# Mutating an antibody Fv against a bleomycin resistance protein

The target is a bleomycin resistance protein from Bacteroidota: MLTDIHPKLPMRDKAATKAYYVDQLGFSLFGSADYAGYLMVGLDQIQIHFFEYADLDPLENYGQVYIRTNAIDELYQSFLDRNIPIHPNAPLETKPWGQREFSVLDPDSNLLTFGQGS

The starting Fv, with heavy and light chains each numbered sequentially: VH: EVQLVESGGGVVQPGGSLRLSCAASGFTFSDSNMHWVRQAPGKGLEWVSVIYYDGRVKYYADSVKGRFSISRDDSKNSLYLQMNSLRTEDTALYYCAKEGLYKSPKTGQWYWFIDVWGQGTTVTVSS VL: QSVLTQPPSASGTPGQRVTISCSGSSSNVWILFVNWYQQLPGTAPKLLIYSNNKRPSGVPDRFSGSKSGTSASLAISGLQSEDEADYYCAAEDINGREVFGGGTKLTVL

All structures and binding effects described here are computed, and however plausible, none has been measured.

1. We begin with heavy Y59W+K106R. Heavy Y59 hydrogen-bonds to the backbone of target I84 and I86, while heavy K106 forms a salt bridge with target E60 and contacts Y62. The pair is predicted to weaken binding greatly, so the starting design remains our reference, the best so far. No reliable pose emerges, and we cannot divide the blame between the mutations.

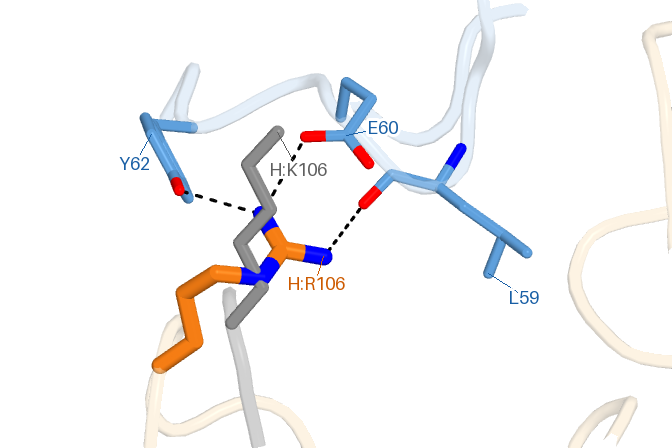
Heavy K106R is shown with target L59, E60 and Y62, the old side chain in gray, the new in orange and the target in blue. Here and below, any dashes link polar atoms that lie close in one sampled model; a bond that most other predictions lack is treated as absent in the text.

2. Heavy Y53K replaces a tyrosine that rests on target P91 and hydrogen-bonds to E93. The modelled interface improves, and this becomes the reference. The lysine still lies against target P91 but bonds to N89. Its flexible hydrocarbon stem probably preserves the packing while its amine reaches a different partner.

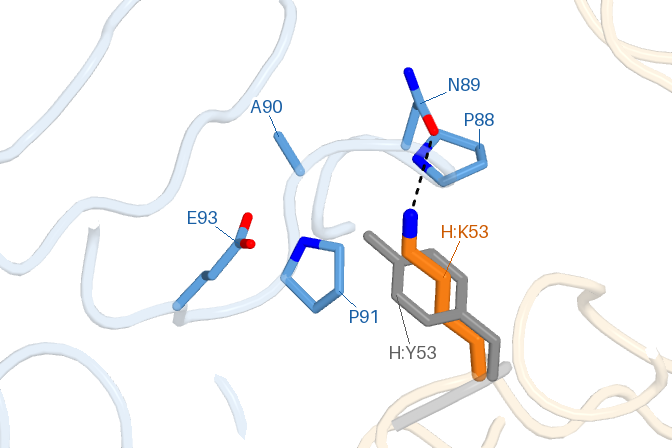
Heavy Y53K is shown with target N89, P91 and E93.

3. Next comes heavy D54I+L101Q. In the reference, heavy D54 hydrogen-bonds to target Y76 and touches P91, and heavy L101 lies against target N89. This is a far poorer predicted binder, and we drop it. The antibody cannot be placed with confidence, so there are no contacts to explain why.

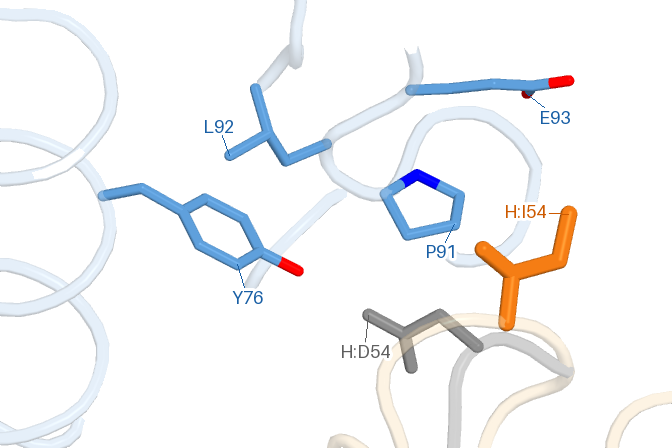
Heavy D54I is shown with target Y76, P91 and E93.

4. Now take heavy Y59W alone. The tyrosine bonds to the backbone of target I84 and I86 and leans on P85. The mutation is predicted to weaken binding and is not kept. Tryptophan packs against target L80, N83 and I84 but makes neither hydrogen bond, suggesting that extra surface cannot replace a well-placed hydroxyl.

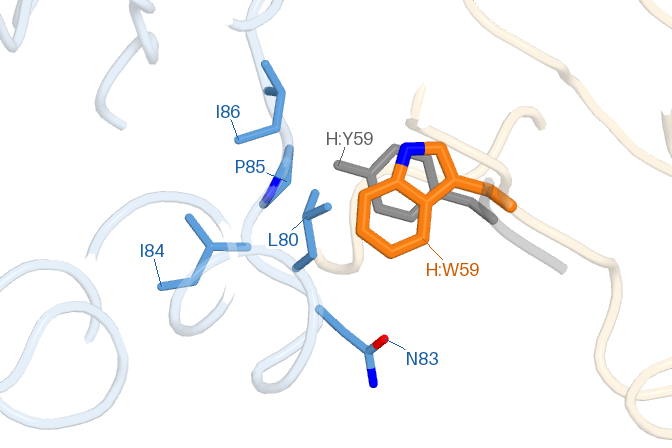
Heavy Y59W is shown with target L80 and N83 through I86.

5. Heavy Y111K changes a tyrosine that covers target L59 and hydrogen-bonds to its backbone. The modelled interface deteriorates sharply, and the reference stands. Lysine still touches target L59, but the bond is gone, and light L32 loses contact with target D108. A slender, charged side chain probably covers a leucine less well than a ring does.

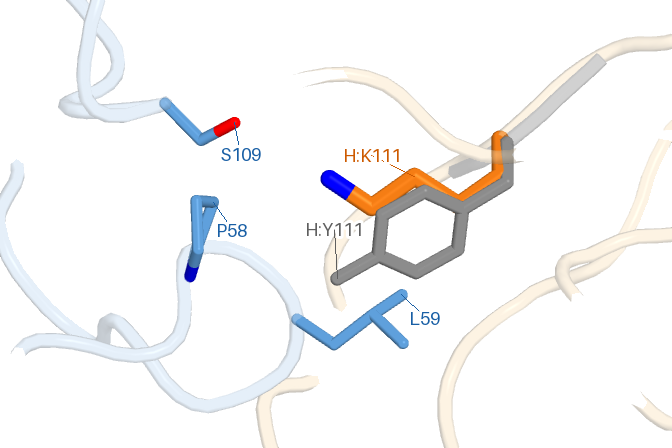
Heavy Y111K is shown with target P58, L59 and S109.

6. Heavy Q109V+Y111Q alters that same tyrosine on target L59, plus a glutamine that bonds to the backbone of target N61 and S109. Predicted binding weakens greatly, and both mutations are discarded. No dependable pose is found. Valine cannot make glutamine's side-chain hydrogen bonds, and glutamine has no ring, so either loss could matter.

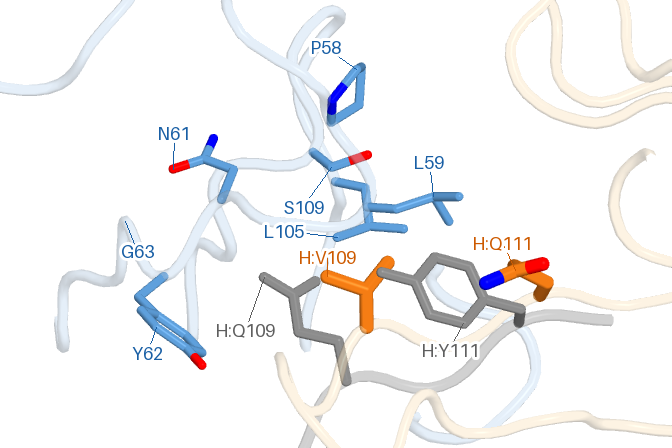
Heavy Q109V+Y111Q is shown with target L59, N61 and S109.

7. This step is heavy Y59F + light L32S. The tyrosine holds the backbone of target I84 and I86, and the leucine contacts target P58 and D108. The result is a poorer predicted binder, so we keep the reference. Phenylalanine only grazes target N83 through I86 and serine finds no lasting partner, although light W30 gains contacts with target R12 and D13. The missing hydroxyl fits the lesson of step 4, but the lost leucine may also count.

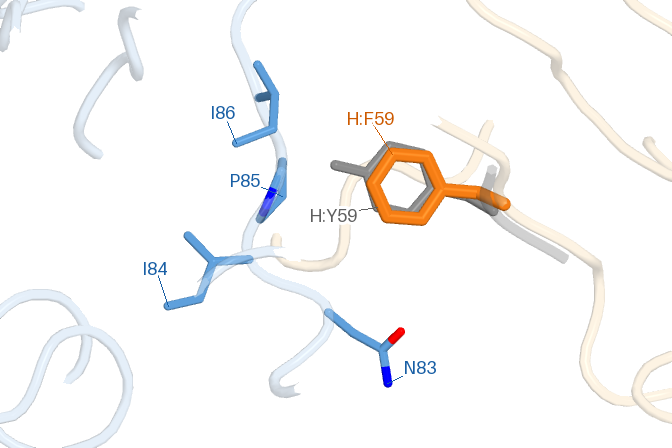
Heavy Y59F is shown with target N83 through I86.

8. Heavy Y52Q replaces a tyrosine that bonds to the backbone of target I86 and lies across I86, H87 and P88. The modelled interface deteriorates, so the tyrosine stays. Glutamine keeps the backbone bond but gives up the packing, and heavy R56 loses its bond to target Q77. Here the ring itself seems to matter.

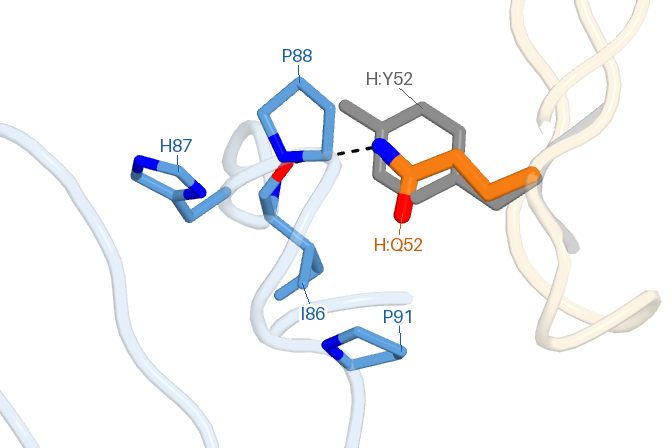
Heavy Y52Q is shown with target I86, H87 and P88.

9. Consider heavy N33Y+R56V. Heavy N33 bonds to the backbone of target P88, while heavy R56 lies along target Y76 and L80 and bonds to Q77. The pair is predicted to weaken binding severely and is set aside. Without a trustworthy pose, crowding by the tyrosine and lost hydrogen bonds are only guesses.

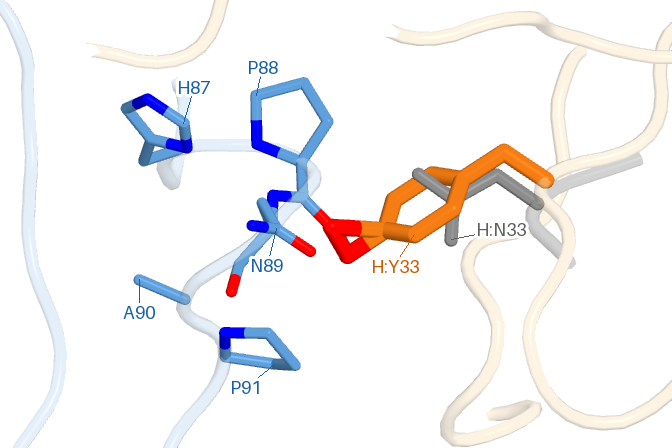
Heavy N33Y is shown with target H87 through P91.

10. Heavy W110S+W112V shrinks two tryptophans, the first touching target H87 and N89, the second target P88 and L105. This is a poorer predicted binder, and the reference holds. Heavy S110 hydrogen-bonds to target N89 and, through its backbone, to H87, while heavy V112 keeps target P88 but loses L105. The new bonds apparently do not repay the lost aromatic surface.

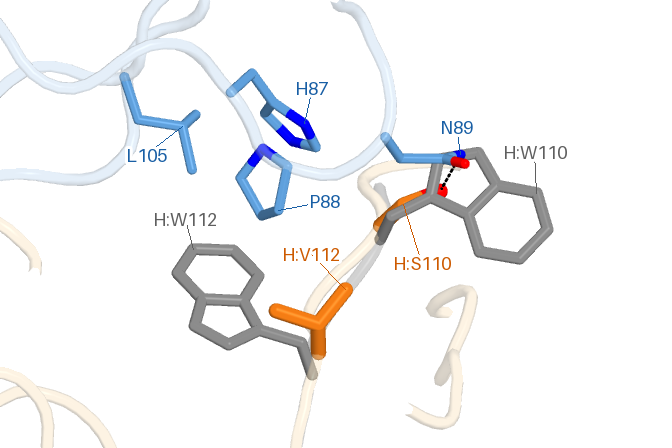
Heavy W110S+W112V is shown with target H87, P88, N89 and L105.

11. Heavy L101E puts an acid in place of the leucine against target N89. Predicted binding weakens, and we retain the leucine. Glutamate hydrogen-bonds to target N89, but heavy K53 loses its own bond to that residue. The design may simply trade one bond for another while paying to strip water from a charge.

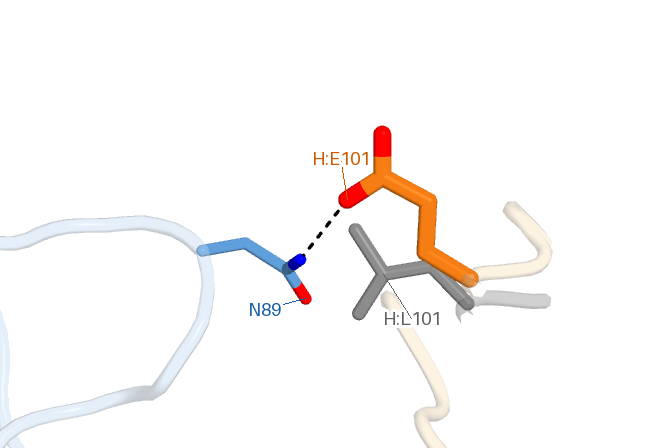
Heavy L101E is shown with target N89.

12. In heavy E99V+W112V, the glutamate only brushes target P88, whereas the tryptophan sits on target P88 and L105. Predicted binding is essentially unchanged, and the reference stays. Heavy V99 makes no consistent contact, and heavy V112 touches target P88 and N89. This hints that heavy W110S was the costlier mutation in step 10, though heavy E99V could be compensating here.

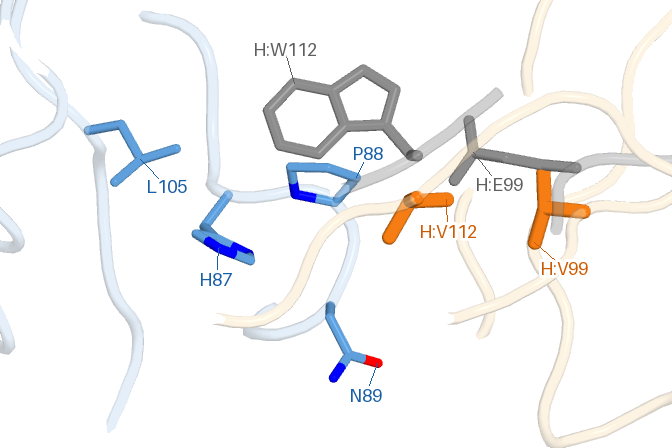
Heavy E99V+W112V is shown with target P88, N89 and L105.

13. We turn to heavy D54Y + light I94T. The aspartate bonds to target Y76 and touches P91, and the isoleucine skims target Q24 and P85. The pair is predicted to strengthen binding, and both mutations enter the reference. Tyrosine gives up target Y76 but packs against P91 and E93 and hydrogen-bonds to E93, while threonine stays peripheral. Replacing an acid near target E93 with a hydrogen-bond donor plausibly helps, but neither mutation is tested alone.

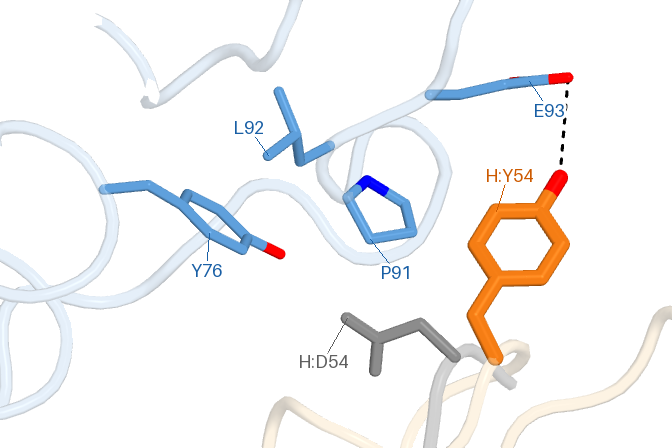
Heavy D54Y is shown with target Y76, P91 and E93.

14. Heavy Y111F removes the hydroxyl from the tyrosine that covers target L59 and bonds to its backbone. This is a better predicted binder and becomes the reference. Phenylalanine keeps the packing without the bond. Since lysine also lost that bond and fared badly, the hydrophobic ring is probably what this position needs.

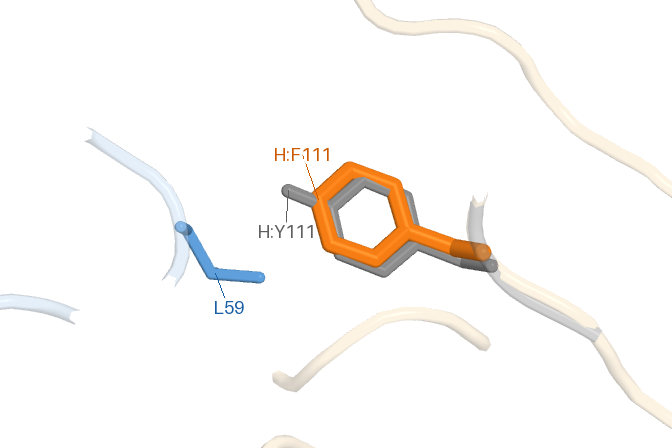
Heavy Y111F is shown with target L59.

The best design overall carries heavy Y53K+D54Y+Y111F and light I94T, and is a far better predicted binder than the start: VH: EVQLVESGGGVVQPGGSLRLSCAASGFTFSDSNMHWVRQAPGKGLEWVSVIYKYGRVKYYADSVKGRFSISRDDSKNSLYLQMNSLRTEDTALYYCAKEGLYKSPKTGQWFWFIDVWGQGTTVTVSS VL: QSVLTQPPSASGTPGQRVTISCSGSSSNVWILFVNWYQQLPGTAPKLLIYSNNKRPSGVPDRFSGSKSGTSASLAISGLQSEDEADYYCAAEDTNGREVFGGGTKLTVL

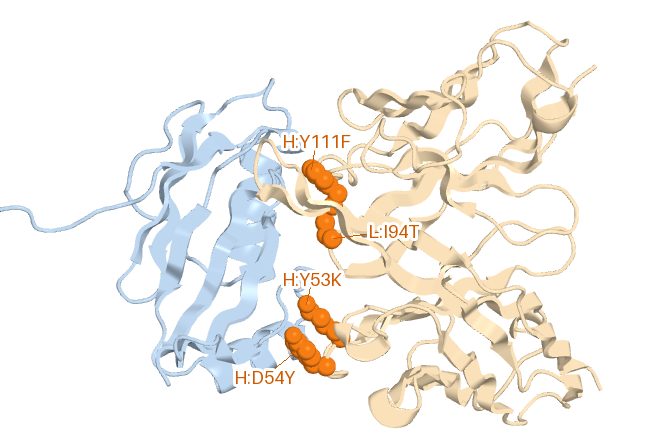
The final complex is shown with the target in pale blue, the binder in pale orange and the mutated side chains as orange spheres.

So what does this target want? In the confidently modelled final complex, the heavy chain does most of the work. Along target I84 to E93, the predictions favor tyrosine at heavy 59 for its backbone bonds, tyrosine at heavy 52 for its ring, and lysine at heavy 53. They also favor tyrosine at heavy 54, at least alongside light T94, whose backbone bonds to target Q24 in the final model. Against target N89, they support keeping heavy L101 and probably W110.

Around target L59 to Y62, they favor a nonpolar ring at heavy 111. The polar contacts of heavy K106 and Q109 there, and of heavy N33 and R56 elsewhere, look worth preserving, though these residues change only in pairs. The predictions argue against lysine at heavy 111, glutamate at heavy 101 and losing the hydroxyl at heavy 59, and against assuming that a new hydrogen bond will repay lost packing.